# Shaping a minibinder against adenosylcobinamide-phosphate guanylyltransferase

The target is adenosylcobinamide-phosphate guanylyltransferase from Bacillales, possibly one domain of it: MHFVTGGYFNGKRNWVKENYTADQWISAYNNAALIEDDSLFSGSTVVLEGLEQWTKNLSEKMVLDEARVYLSRIFDRWLQWEKEDACRRLIIIGTDITKGIVPMEKADRNWRDLTGWVYQDLVTRCSRVDIIWYGLPQTIKGGDNK

The starting minibinder has 93 residues: GITITLEDAEEDDEDEFAKDITAGGAVIFDEDSGKQYKAQVLIAKNGIASVEIARLDEKGKLVKLYETENFTFFSDDEADLKALIKKVLKAIQ

In silico complex, binder last:
């Protein structure tokens, strides 16, 4: 799996579009639900955009430790889907909400906490991680052979 | 002197929190030192803002120099944006 992160308005979407031809693009920003069931993936290259929006939604509905475990199980299913076929690529995009203008309302604390934990859990499962900054990639895990 | 050229922010799609944020960018040349910088400016409708400054190194790569804490700023005028960026750059020199 490839995790692509970075602050608001750093060009994460455009960078992924320039580096992958997606068969499916699922965006939380268009009210798409978090995909739990990998039978809903189509084609070989799948982009899941807006992980921080899905963590926001979960942080409002669930006890945070339970939401973290729930997302960990989903990440394991995504990883399994990708491993079953050498042609499969899953790209996950999530904004680093601790950069730039930070959501600081009392209700936003749960969102920041869950997102931080979930990003750490996702990084451990990904073979590649990039931070997009000024439209440019900084590979912080994996990389250089692609 | 310092020359600031405003540019469009990097294009991205955004979550519900960021829908009320306006983003802009700048390229900065310090003619006296020959150093080049880039800036990113975020301004929310409620007047909360953030500025980040990066320097171009000798290899042409961006190096993060400074990111402001969040602060209050109420303007969309280009002259005010350039003055803001100059003030932040001077504060870190």
């Amino acid at each position: 799996m490839h995790f692509v992160t970075g602050g608001y308005f750093n060009g994460k979407r455009n960078w992924v579009k320039e580096n992958y031809t997606a068969d499916q693009w699922i965006s939380a920003y268009n009210n798409a639900a978090l995909i739990e069931d990998d039978s809903l993936f189509s084609g070989s290259t799948v982009v899941l955009e807006g992980l921080e929006q899905w963590t926001k939604n979960l942080s409002e509905k669930m006890v945070l430790d339970e939401a973290r475990v729930y997302l960990s199980r989903i990440f394991d299913r995504w990883l399994q889907w990708e491993k079953e076929d050498a042609c499969r690529r899953l790209i996950i995009i999530g904004t680093d909400i601790t950069k730039g203008i930070v959501p600081m309302e009392k209700a936003d604390r749960n969102w920041r906490d869950l997102t931080g934990w979930v990003y750490q859990d996702l990084v451990t499962r990904c073979s590649r991680v990039d931070i997009i900054w000024y439209g440019l990639p900084q590979t912080i895990k994996g990389g250089d052979n692609k | 002197g310092i020359t600031i050229t405003l540019e469009d922010a990097e294009e991205d799609d955004e979550d519900e929190f960021a829908k009320d944020i306006t983003a802009g960018g700048a390229v900065i040349f310090d003619e006296d030192s020959g150093k080049q910088y880039k800036a990113q400016v975020l301004i929310a409708k409620n007047g909360i803002a953030s500025v980040e400054i990066a320097r171009l190194d000798e290899k042409g790569k961006l190096v993060k120099l400074y990111e402001t804490e969040n602060f209050t700023f109420f303007s969309d005028d280009e002259a005010d944006l350039k003055a803001l960026i100059k003030k932040v750059l001077k504060a870190i020199q």

On the target, the site combines a loop at G7–G11, a helix beginning at K12, a loop through G100–P103, and the aromatic pair W133 and Y134. An acidic binder loop, roughly residues 10–21, reaches toward target Y8, F9, K12 and R13, while the binder's strands face target G100, I101, W133 and Y134.

Nothing here is measured in a lab: both structures and effects come from a model's predictions. Substitutions always refer to the binder, and each mutant is built on the running best and compared with it.

## Mutant 1

E10->N + A18->E + E67->D is predicted to loosen the binder's hold. N10 trades contacts with target N10, Y134 and G135 for G11, and E18 loses alanine's packing against target Y8. The shorter D67 no longer hydrogen-bonds to the backbone of target G100. Any of these could contribute, and the starting design stays.

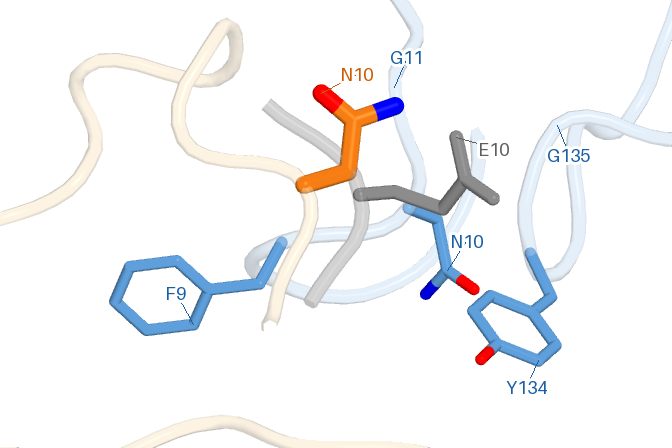
E10->N near target N10, G11 and Y134, with the old side chain gray, the new one orange and target residues blue. The close-ups each come from a single predicted structure, whose polar contacts are dashed; only those that persist from model to model count as bonds in the text.

## Mutant 2

The model says K38->R + A39->G + I53->F weakens the interface. R38 lies against target Y134 as lysine did, and positions 39 and 53 only graze that ring before and after. Farther away, binder D13 moves from target R13 toward K12. The local contacts do not explain the loss.

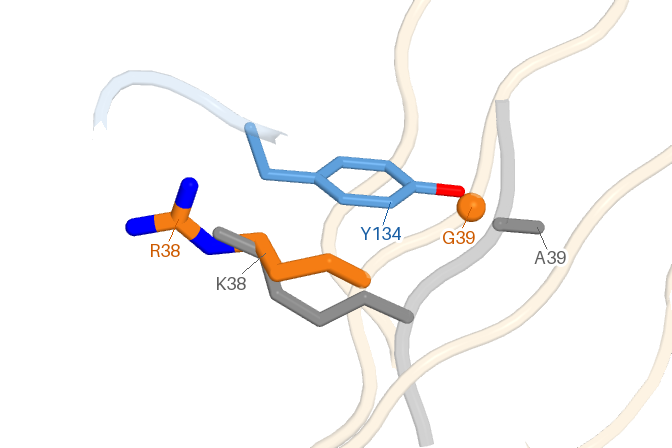
K38->R and A39->G beside target Y134.

## Mutant 3

D15->I + I48->T + I53->L likely disfavors complex formation, and strongly. Binder D15 hydrogen-bonds to target Y8 and nestles among Y29, E52, Q53 and W111, whereas isoleucine keeps only Y29. Positions 48 and 53 hardly reach the target, making position 15 the natural suspect, though this mutant cannot isolate it.

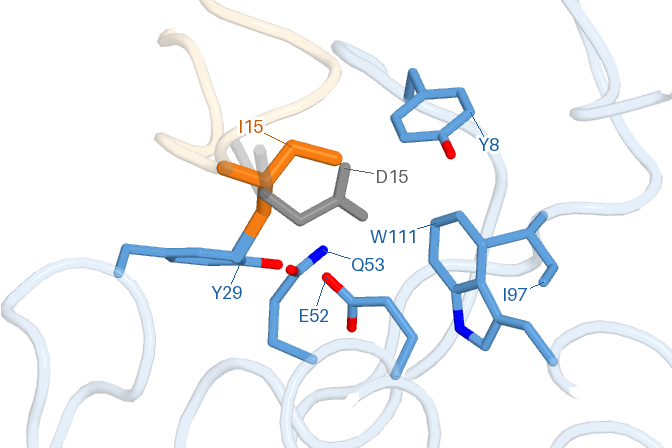
D15->I among target Y8, Y29, E52, Q53 and W111.

## Mutant 4

E10->A leaves the predicted hold about as it was. The glutamate rests against target N10, Y134 and G135, and alanine makes no lasting contact. Those contacts seem dispensable in this pose, but with no gain the substitution is not kept.

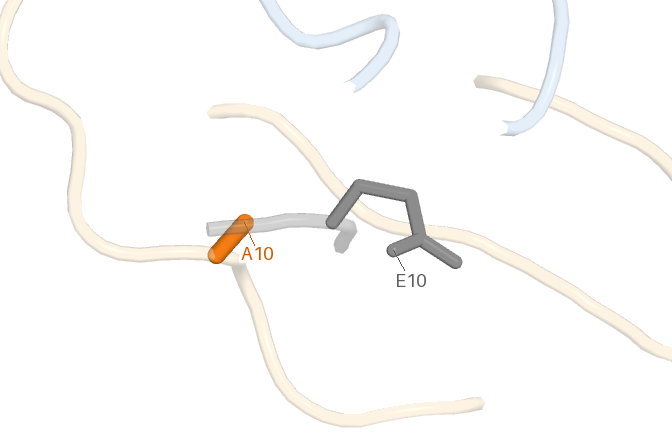
E10->A, with the old binder laid onto the new pose and no target residue close enough to draw.

## Mutant 5

The model says D15->I alone greatly weakens the interface, and it can no longer place the binder with confidence. This substitution is therefore enough to account for mutant 3. Although aspartate sits near the like charge of target E52, its compact shape and hydrogen bond to target Y8 apparently matter more. Branched, nonpolar isoleucine offers neither.

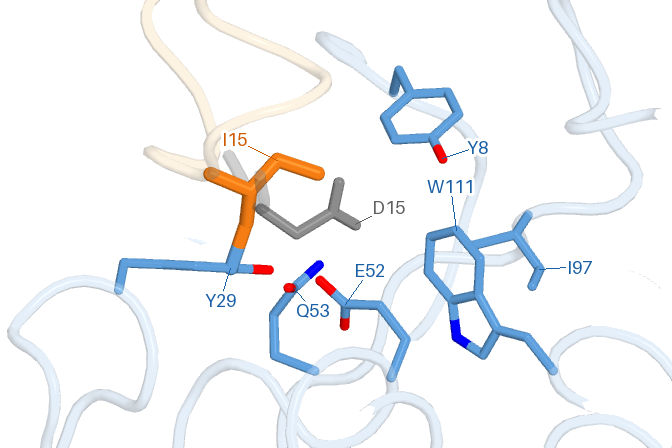
D15->I with target Y8, Y29, E52, Q53 and W111.

## Mutant 6

A9->L likely favors complex formation, and becomes the running best. Alanine makes no consistent contact, while leucine reaches target F9 and Y134, plausibly covering both rings with nonpolar surface. Its neighbors adjust too: binder E7 gains a hydrogen bond to target Y134, and binder E10 leaves target N10 and Y134 to hydrogen-bond with N14.

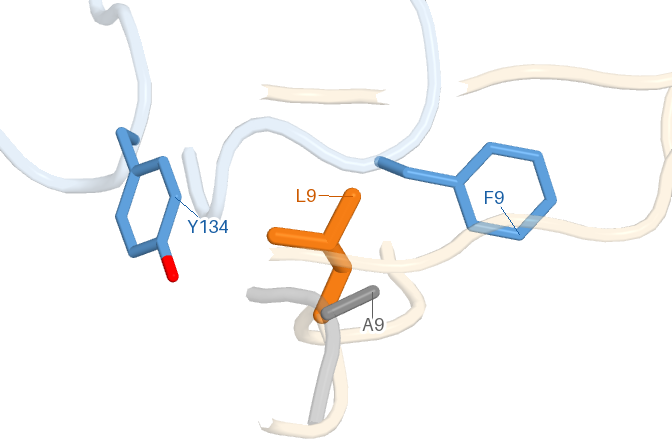
A9->L beside target F9 and Y134.

## Mutant 7

E14->I + A39->H leaves the predicted hold far looser, with no reliable placement of the binder. In the running best, E14 forms a salt bridge with target R13 and leans on Y29, and isoleucine cannot pair with that charge. Histidine also adds bulk where alanine just brushes target W133 and Y134. Either could be responsible.

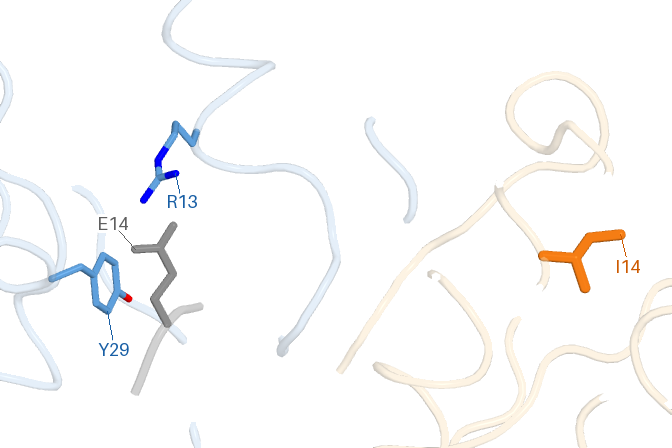
E14->I near target R13 and Y29, with the mutant laid onto the earlier design's pose.

## Mutant 8

The model says E10->A, now made alongside L9, weakens the interface. Here the glutamate touches target G11 and hydrogen-bonds to N14, and alanine only skims them. Binder E7 and L9 also lose their grip on target Y134. The contrast with mutant 4 suggests that the value of E10 depends on how the loop sits.

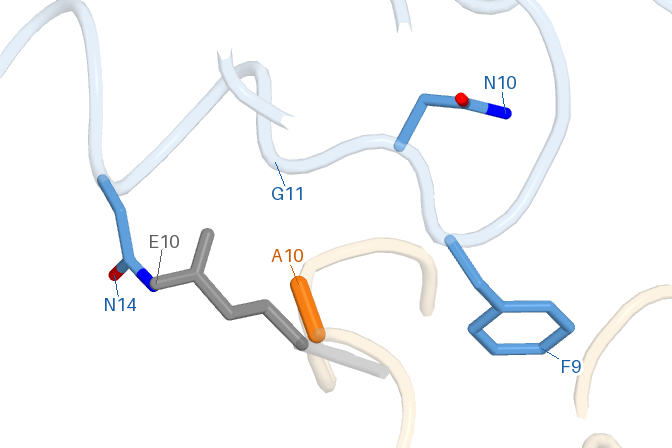
E10->A near target F9, N10, G11 and N14.

## Mutant 9

D12->Q likely disfavors complex formation by a wide margin. Binder D12 hydrogen-bonds to the backbone of target G11 and K12, where a helix begins. Such sites expose backbone NH groups that suit a short carboxylate. The longer, neutral glutamine barely makes contact, so the loop probably loses an anchor.

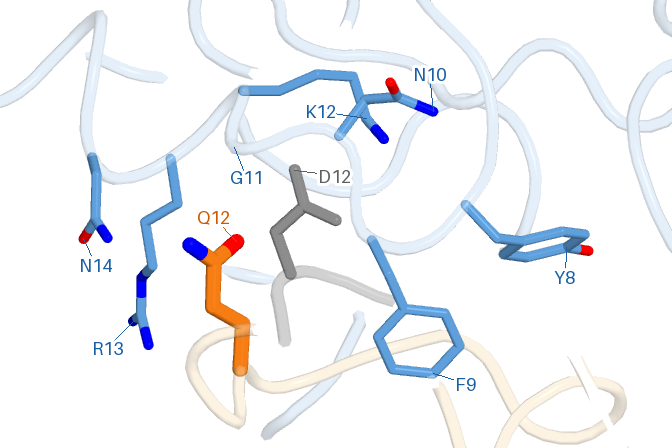
D12->Q beside target G11, K12, R13 and N14.

## Mutant 10

L9->R + D13->E + I48->L is predicted to loosen the hold. Binder D13 has settled against target Y8, with a salt bridge to K12 and hydrogen bonds to T95 and the F9 backbone. Glutamate keeps the charge but loses all of these, perhaps through its extra length. R9 still touches target Y134 but swaps packing on F9 for a backbone hydrogen bond, and position 48 stays marginal. Their separate effects are unresolved.

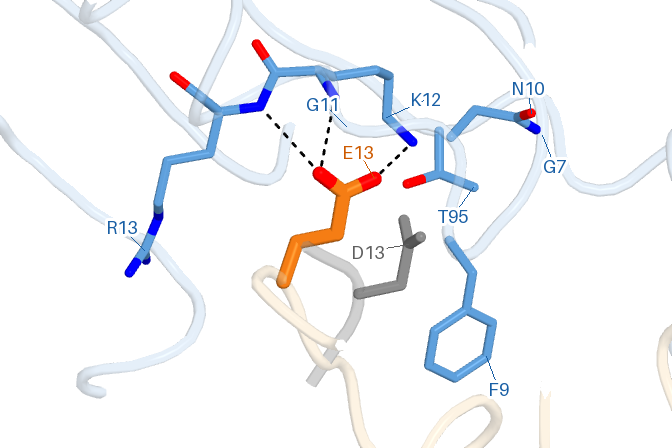
D13->E near target F9, K12, R13 and T95.

## Mutant 11

The model says Q40->I + L62->I strengthens the interface, and both substitutions are carried forward. I40 gives up glutamine's hydrogen bonds to target N10 and W133 but still lies against W133 and Y134. I62 keeps target W133 and Q138 and adds L136. This aromatic patch seems to welcome nonpolar cover, although neither substitution can claim the gain alone.

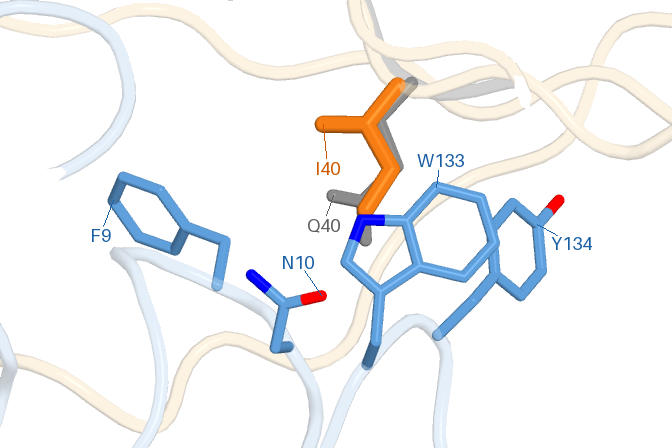
Q40->I beside target N10, W133 and Y134.

## Mutant 12

E11->A likely leaves complex formation about unaffected. Both side chains rest on target F9, so the carboxylate appears to add little in this arrangement. The running best keeps E11.

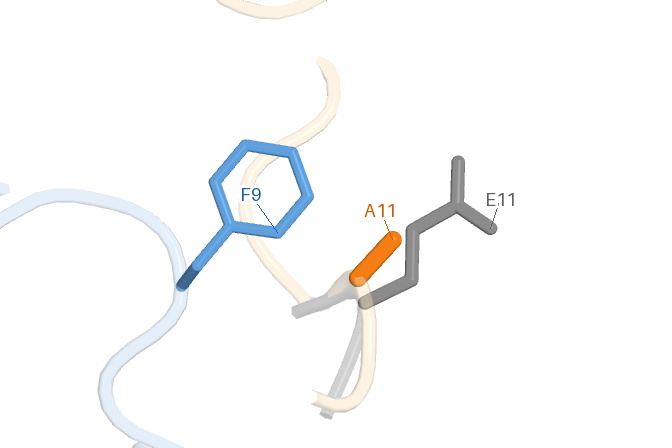
E11->A next to target F9.

## Mutant 13

L9->V + I21->K + L42->F leaves the modelled hold looser. The shorter V9 loses target Y134. K21 retains target Y8 and F9 and adds a hydrogen bond to the I101 backbone, while F42 spreads from target I101 onto Y8 and F9. Elsewhere, binder S50 and N70 lose contacts with target G100, and binder E52 loses its salt bridge to target K99. The new contacts may come at their neighbors' expense.

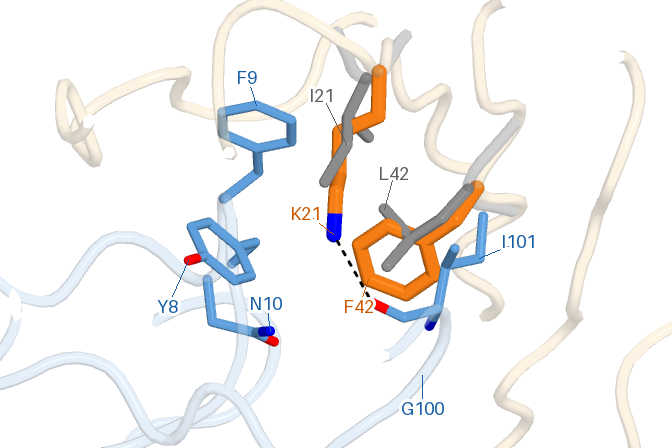
L42->F and I21->K near target Y8, F9 and I101.

## Mutant 14

The model says E7->Y + L65->A severely weakens the interface. Y7 loses the glutamate's hydrogen bond and packing with target Y134, and binder L9 slips off that ring too. A65 still touches target W133, but with a much smaller side chain. Both substitutions plausibly strip support from the same aromatic pair.

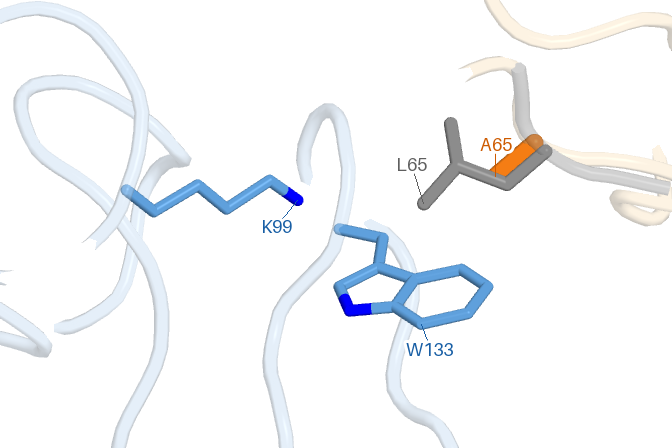
L65->A near target K99 and W133.

## Mutant 15

D15->E + F17->D + D20->E likely disfavors complex formation. E15 loses target Y8, E52 and W111 and retains only Q53, to which it hydrogen-bonds. Binder F17 fills a nonpolar hollow lined by target Y8, I101, V102, P103 and W111, which aspartate abandons for a salt bridge with K56. E20 merely grazes target K106. The new polar contacts appear poor compensation for the lost packing.

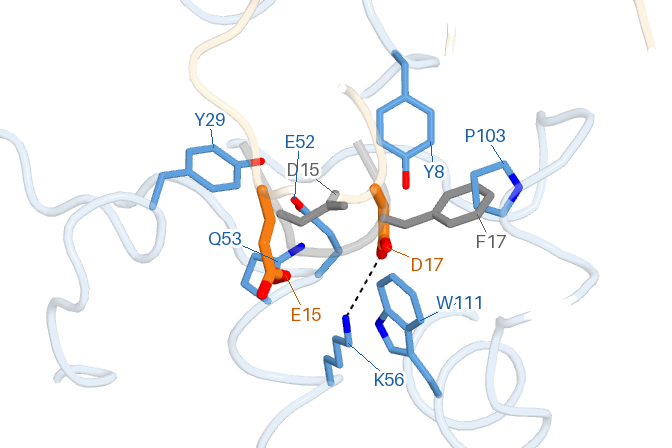
D15->E and F17->D with target Y8, Q53, K56, P103 and W111.

## Mutant 16

E10->A + D13->N + A44->G is predicted to tighten the hold, and all three are kept. N13 leaves target K12 and T95 to lie against Y29 and hydrogen-bond with E49, an acid that would repel aspartate. A10 keeps contact with target N14, and G44 mostly withdraws from target I101. Binder E11 now forms a salt bridge with target R13 and a backbone hydrogen bond with N14. Since E10->A alone is neutral or harmful in earlier backgrounds, the gain may reflect a collective resettling of the loop.

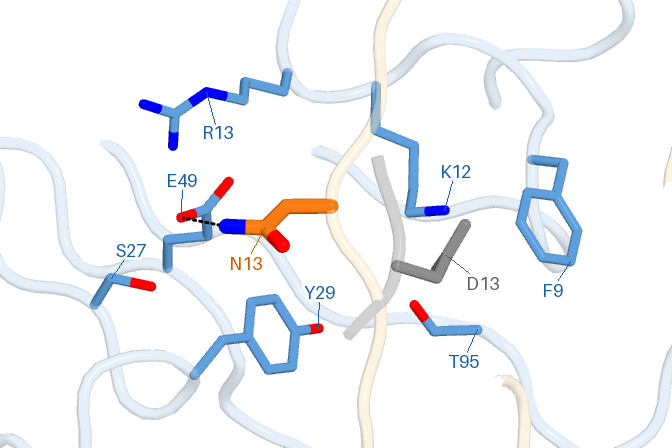
D13->N near target K12, Y29, E49 and T95.

## The final design

The overall best is mutant 16, carrying A9->L + E10->A + D13->N + Q40->I + A44->G + L62->I. Its modelled interface is confident, and it is predicted to be far better than the start.

Final sequence: GITITLEDLAEDNEDEFAKDITAGGAVIFDEDSGKQYKAIVLIGKNGIASVEIARLDEKGKIVKLYETENFTFFSDDEADLKALIKKVLKAIQ

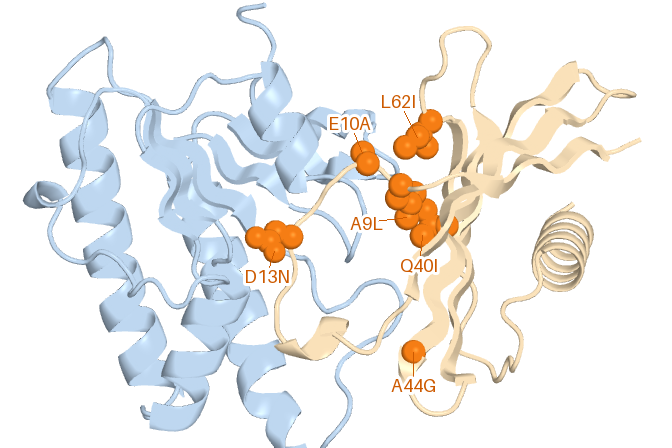
The final complex, with the target pale blue, the binder pale orange and side chains that differ from the start as orange spheres.

## What this target wants

The predictions favor short carboxylates at two binder loop positions: D12 against the backbone around target G11 and K12, and D15 hydrogen-bonded to target Y8. Glutamine at 12 and isoleucine at 15 are each very costly on their own.

They also favor nonpolar cover for the target's rings. Binder L9 spans target F9 and Y134, while I40, I62 and L65 surround W133. Binder F17 fills the hollow between target Y8 and W111, with I21 and L42 against target I101. Only the benefit of L9 is isolated.

Polar partners complete the modelled interface: binder E7 with target Y134, E11 with target R13 and K17, N13 with target E49, and E14, E67 and N70 with the target backbone. Positions 10, 11, 13 and 14 change partners as the loop shifts, so they need judging in context.

Combined mutants suggest avoiding longer acids at binder positions 13 and 15, charge at 17, smaller side chains at 9 and 65, and loss of the glutamate at 7 or 14.